User: How does a binder grip a site where aromatic side chains sit beside loops rich in glycine and serine? The target is an FMN-binding protein from Microbacteriaceae.

Target sequence: MITPPGSPSGPATGYRDGTYTAIGWYGSLPSHHDVTLTIEDDTVTAVEITTPAEDETSLGYQQRFAAALPQAIVGRNIDELAVDRLAGSSGCSEGFMNALAKIKDDAAS

Starting minibinder, 91 residues: SSEEEIKEAMSLMKEINSEMAKYLGIKFEPHIPMKEQIEEAFAKNPNISPENIRKVIAFLEKLLEKAKGLEYVRKNIEFLISFLRKVLAER

The two are predicted to dock like this:
Amino acid sequence: MITPPGSPSGPATGYRDGTYTAIGWYGSLPSHHDVTLTIEDDTVTAVEITTPAEDETSLGYQQRFAAALPQAIVGRNIDELAVDRLAGSSGCSEGFMNALAKIKDDAAS
Amino acid sequence: SSEEEIKEAMSLMKEINSEMAKYLGIKFEPHIPMKEQIEEAFAKNPNISPENIRKVIAFLEKLLEKAKGLEYVRKNIEFLISFLRKVLAER
């Protein structure tokens, strides 16, 4: 196997331009986001993320995360994204990074 | 479908949550990664029963068969088994 599925690659792997959607799972329920990224020249040019949580605490975290996410990642190289505790949420950050890994796998193939 | 996958993942994670609460006294908050919660619980209470830890490991090993195709659930189960075995080995 020349390129394993789901592996994050180093710089210059060449991602296909396009718009990609993946589910990012996190937490213990589990929780999730649907993440849609637009990639151009290995750069994130747009992001959309859902806030499907039903309990008040989780929804509040998801909404704050969704509001902060575009400023943190739009305009950045997709291989250099490192979202860890954005908007105070390690859970939402994990969910985003899990979705990102799937998107990178899709875009690299 | 993604709706069916979400429901199945939630059902299996409910079983994990119940077992963790029953034997280890760990109640996971849905929005926080399991890794953060279990590490904190053991740091605060190092006297959690080894016998109860072994019971949870055995349950988790059996649950892996039910989690076929649910990568996130499986990764959580594998993480929990690895963590709990490490705790036992350190005693």

Expert: It has to cover nonpolar surface while satisfying exposed polar groups. The binder's first helix lies against target Trp25, Leu29 and Pro30, the following loop runs past target Ser28, and helices 2 and 4 add contacts. None of these binders has been made or tested; structures and outcomes alike are computed.

User: What does F28Y do to the binder's affinity?

Expert: Nothing meaningful is predicted. Either ring in this binder loop rests against target Ser28. Binder Met34 gains contact with target Gly27, while binder Pro30 loses its backbone hydrogen bond to Ser28. The starting design remains the current lead.

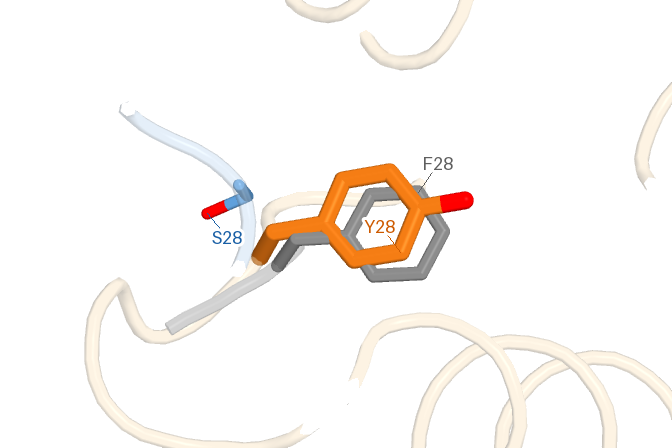
F28Y beside target Ser28, with the old side chain gray, the new one orange and target residues blue. Dashes in these pictures mark polar contacts in a single prediction; the text counts only contacts that most of the models share.

User: Which way do H31M and Y72N shift affinity?

Expert: Downward; it likely drops. In the current lead, loop residue His31 touches target Ser58 and Tyr61. Binder Tyr72, on helix 4, meets target Trp25, Tyr26 and Pro30 and hydrogen-bonds to the Gly27 backbone. The variant cannot be placed reliably, so its contacts are unknown, and neither substitution can be blamed alone.

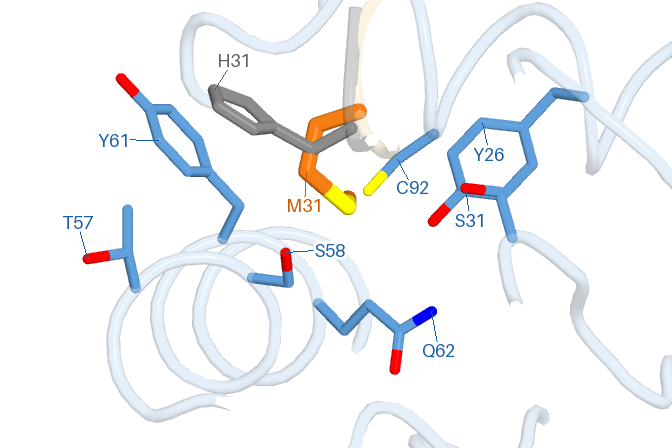
H31M with target residues including Thr57, Ser58 and Tyr61.

User: Is N76Y likely to reinforce the interaction?

Expert: No, it likely undermines it severely. Binder Asn76, on helix 4, only grazes target Gly27. A bulky ring may not fit there, though without a dependable model of the complex that is conjecture.

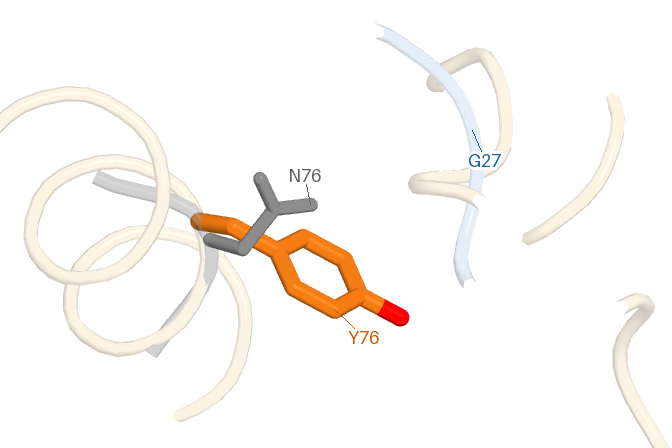
N76Y near target Gly27, with the variant laid onto the earlier design's pose.

User: If E5R and Y72R were the only differences, would binding remain the same?

Expert: No, it is predicted to decrease. Binder Glu5, on helix 1, and Tyr72 both touch target Trp25, and where the arginines would sit is uncertain. Losing the tyrosine's aromatic contacts is a plausible cause, but the two effects are not separated.

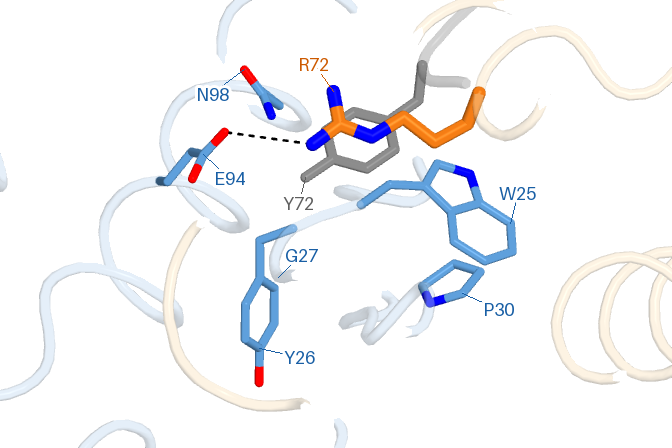
Y72R with target residues including Trp25, Tyr26, Gly27 and Pro30.

User: What do M10L and I32K do to affinity?

Expert: Predicted affinity holds steady. Binder Met10 lies against target Leu29 and Pro30, whereas leucine hardly reaches Pro30. In the binder loop, Lys32 makes backbone hydrogen bonds to target Ser28, which isoleucine only brushes, but binder Asn17 loses its bond to that serine. Gains and losses may cancel, and neither substitution is kept.

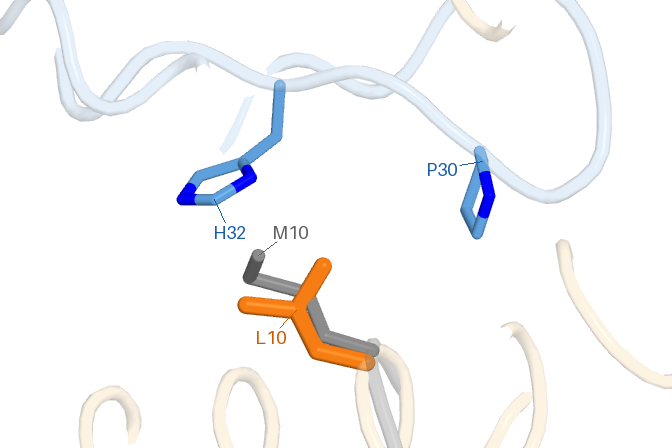
M10L near target Pro30 and His32, with the old binder laid onto the new pose.

User: Predict the direction in which E29K shifts affinity.

Expert: Neither direction; it is likely unchanged. Binder Glu29 hydrogen-bonds through its backbone to target Ser28, while lysine makes only glancing contact. Neither that bond nor the charge seems decisive, and the current lead stands.

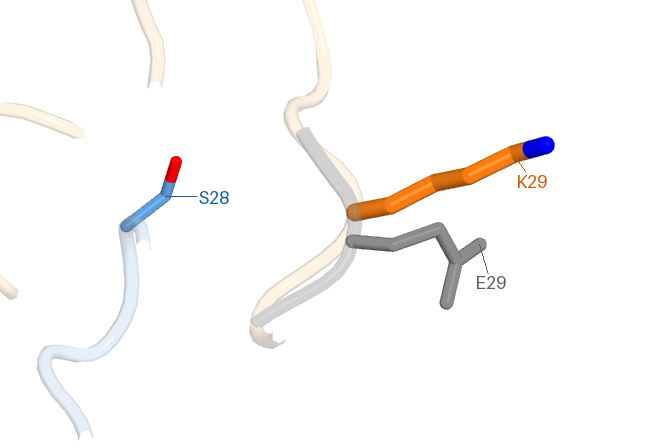
E29K beside target Ser28.

User: Are M10V and M34Y likely to reinforce the interaction?

Expert: Yes, likely so, and this variant becomes the current lead. Binder Val10 keeps contact with target Pro30 but gives up Leu29. On binder helix 2, Tyr34 meets target Ser28 as methionine does. The binder loop gains backbone hydrogen bonds, from its Pro30 to target Leu29 and its Ile32 to target Ser28. Better loop seating may explain the gain, which belongs to the pair.

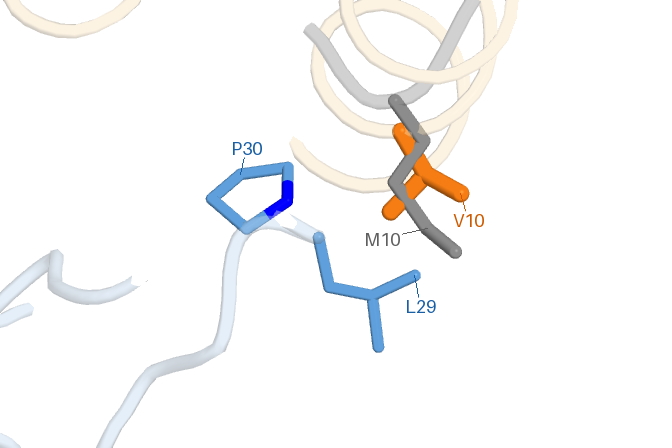
M10V beside target Leu29 and Pro30.

User: With only E29S and H31Q added, would binding remain the same?

Expert: Yes, it is expected to, and neither is kept. Binder Ser29 preserves the backbone bond to target Ser28. Binder Gln31 trades histidine's firmer contact with target Ser58 and Tyr61 for light touches there and nearby, which apparently suffice in this pairing.

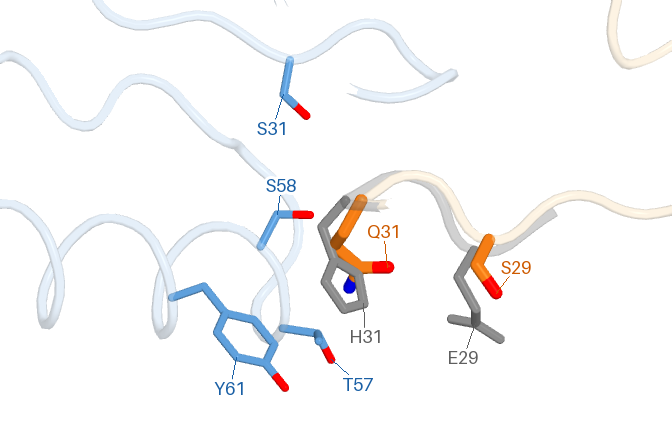
H31Q and E29S with target Ser31, Thr57, Ser58 and Tyr61.

User: What does H31S do to affinity?

Expert: It lowers predicted affinity. Serine no longer reaches target Ser58 and Tyr61, and binder Ile32 loses its bond to the target Ser28 backbone. Since the longer glutamine is tolerated, reach may matter more than the ring itself.

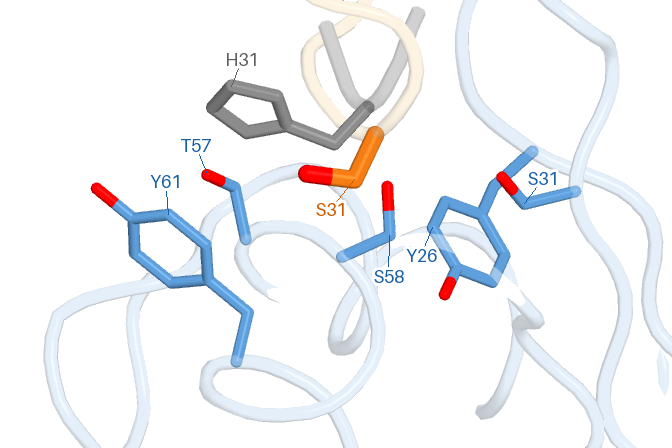
H31S with target Tyr26, Ser31, Thr57, Ser58 and Tyr61.

User: Which way do M13F and K14I move affinity?

Expert: Downward; it likely drops sharply. On binder helix 1, Phe13 meets target Ser28, Leu29 and Pro30 just as methionine does, and position 14 skims Leu29 either way. The contacts do not explain the loss.

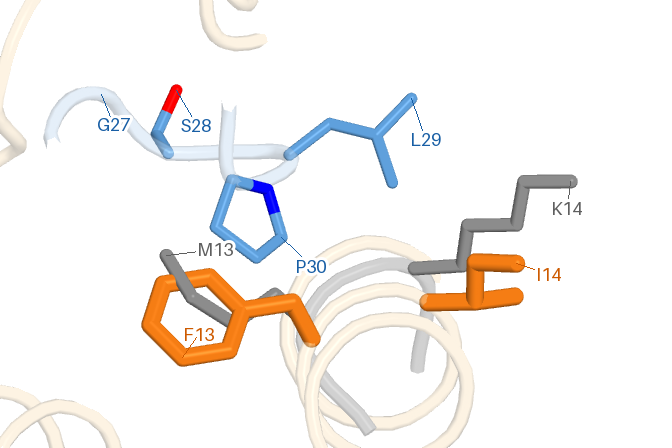
M13F and K14I with target Gly27, Ser28, Leu29 and Pro30.

User: Is I6K likely to reinforce the interaction?

Expert: Yes, it likely does, and it joins the current lead. Binder Lys6 retains isoleucine's contacts with target Trp25 and His32, adds Ile23 and forms a salt bridge with Asp34. Its hydrocarbon stem can cover the strand surface while its charged tip reaches the acid, which may outweigh the contacts lost by binder Glu5 and Ala9.

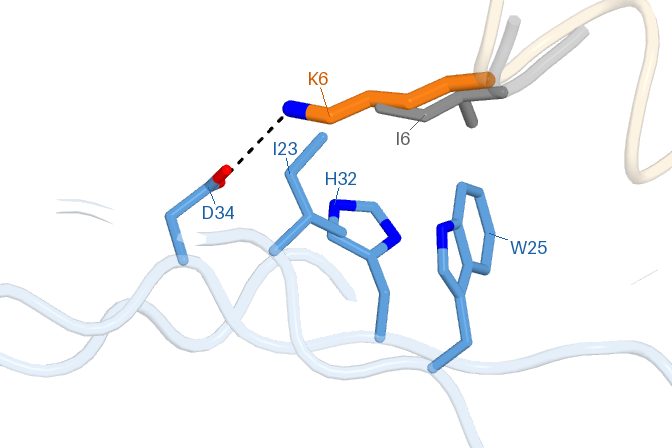
I6K with target Ile23, Trp25, His32 and Asp34.

User: If N17D were the only difference, would binding remain the same?

Expert: No, a large decrease is predicted. Binder Asn17, on helix 1, hydrogen-bonds to the target Ser28 backbone. Aspartate loses that bond, and binder Ile32 also loses one to Ser28. The shapes are similar, so the likely issue is that an amide can donate a hydrogen bond and a charged carboxylate cannot.

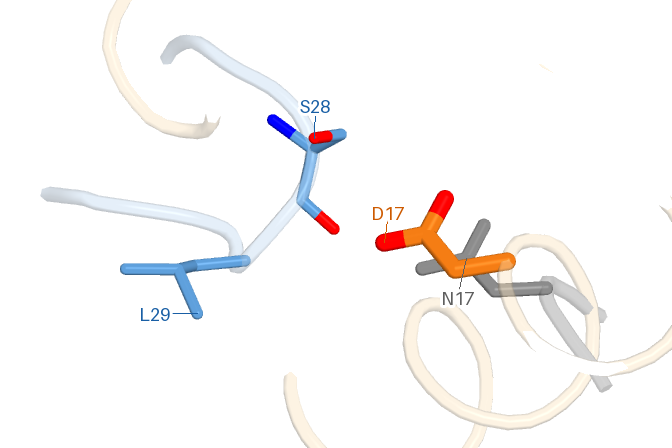
N17D beside target Ser28 and Leu29.

User: What do A9I and I32K do to affinity?

Expert: They raise predicted affinity, and both carry forward. Binder Ile9 offers target Trp25 more nonpolar surface than alanine does. Binder Lys32 loses isoleucine's backbone bond to target Ser28 and only grazes Gly27, while binder Glu36 no longer sits close to the like-charged target Glu94. Better coverage and less repulsion could both help, but neither substitution earns sole credit.

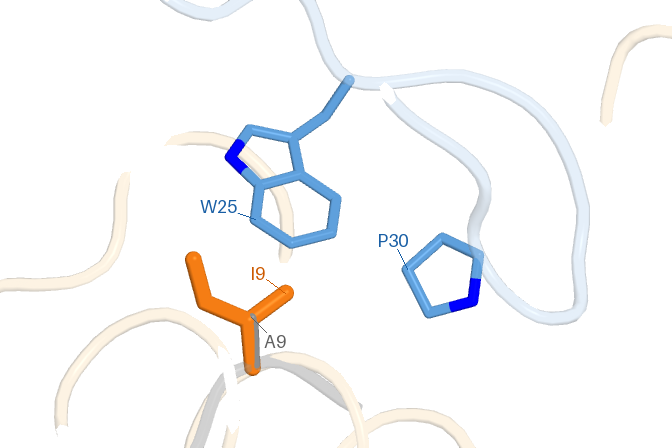
A9I beside target Trp25 and Pro30.

User: Predict how Y23K shifts affinity.

Expert: Downward; it likely drops. Neither side chain at this position on binder helix 1 has a lasting target contact, so the interface offers no explanation. The tyrosine might support the binder's own fold.

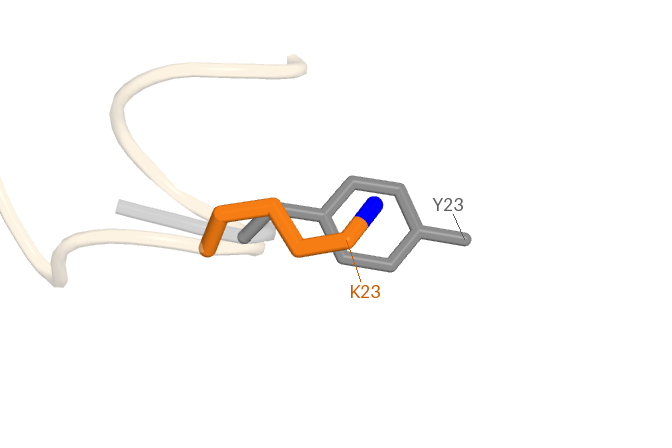
Y23K, with no target residue close enough to be drawn.

User: Are S18E, P33T and E65P likely to reinforce the interaction?

Expert: Yes, it is likely reinforced, and all three enter the current lead. Binder Thr33 keeps proline's contact with target Ser90 and adds Glu94. Binder Pro30 reaches target Thr57, binder His31 makes a backbone bond to target Ser89, and binder Glu36 regains a salt bridge with target Arg85, although binder Glu29 loses its bond to target Ser28. Binder positions 18 and 65, on helices 1 and 3, make no persistent target contact. A resettled loop is a plausible cause, but P33T is not isolated.

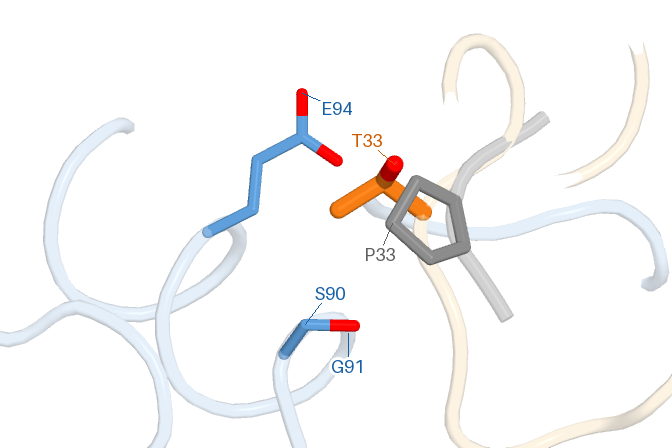
P33T with target Ser90, Gly91 and Glu94.

User: With V10L and Y72V as the only differences, would binding remain the same?

Expert: No, it is predicted to fall steeply. Binder Leu10 still touches target Pro30. Binder Val72 keeps only target Trp25, losing Tyr26, Pro30 and the Gly27 hydrogen bond. That loss looks the likelier cause, though leucine may contribute.

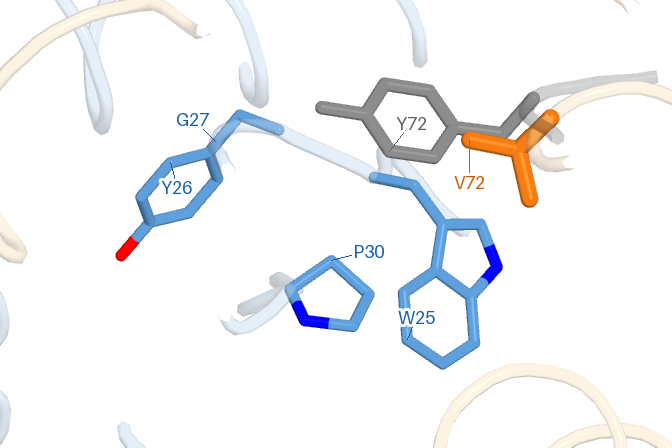
Y72V with target Trp25, Tyr26, Gly27 and Pro30.

User: What does Y72N alone do to affinity?

Expert: It lowers predicted affinity. Binder Asn72 likewise retains only target Trp25. It can form hydrogen bonds but seems too short to replace a ring that spans the patch and reaches target Gly27. This fits every variant that replaces the tyrosine.

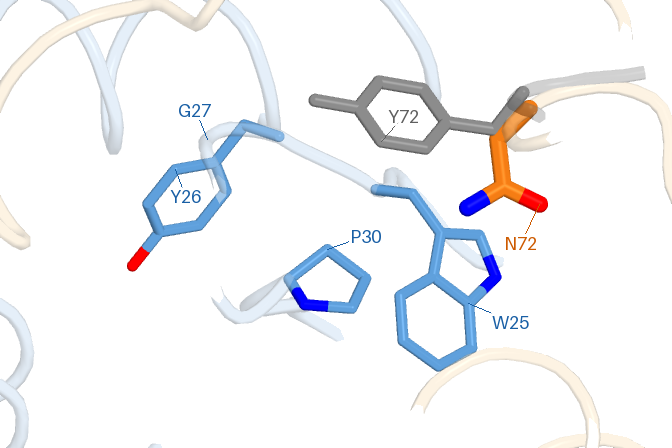
Y72N with target Trp25, Tyr26, Gly27 and Pro30.

User: Which design is best overall?

Expert: The one carrying I6K, A9I, M10V, S18E, I32K, P33T, M34Y and E65P. It is predicted to bind far better than the start, with a confidently modelled interface.

Final sequence: SSEEEKKEIVSLMKEINEEMAKYLGIKFEPHKTYKEQIEEAFAKNPNISPENIRKVIAFLEKLLPKAKGLEYVRKNIEFLISFLRKVLAER

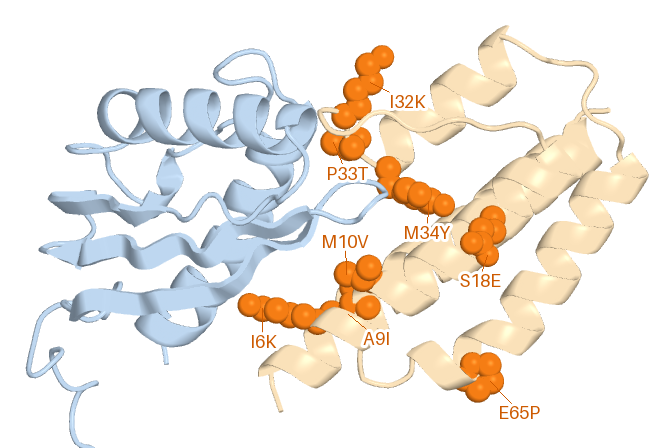
The final complex, with the target pale blue, the binder pale orange and side chains that differ from the start as orange spheres.

User: What does this target want from a binder?

Expert: The predictions favor nonpolar cover over target Trp25 and Pro30, combined with hydrogen bonds to the backbone of target Gly27 and Ser28. Binder Tyr72 supplies both, and binder Asn17 supplies an amide for the Ser28 bond. Lysine is favored at binder position 6, although the final model shows it against target Trp25 and His32 without the salt bridge. Binder position 31 appears to need the reach of histidine or glutamine toward target Tyr61, while binder Glu36 pairs with target Arg85. The binder's branched Ile9, Val10 and Thr33 and aromatic Tyr34 are supported only in combinations.

The predictions argue against replacing binder Tyr72 or Tyr23, placing aspartate at 17, serine at 31 or tyrosine at 76, and pairing Phe13 with Ile14.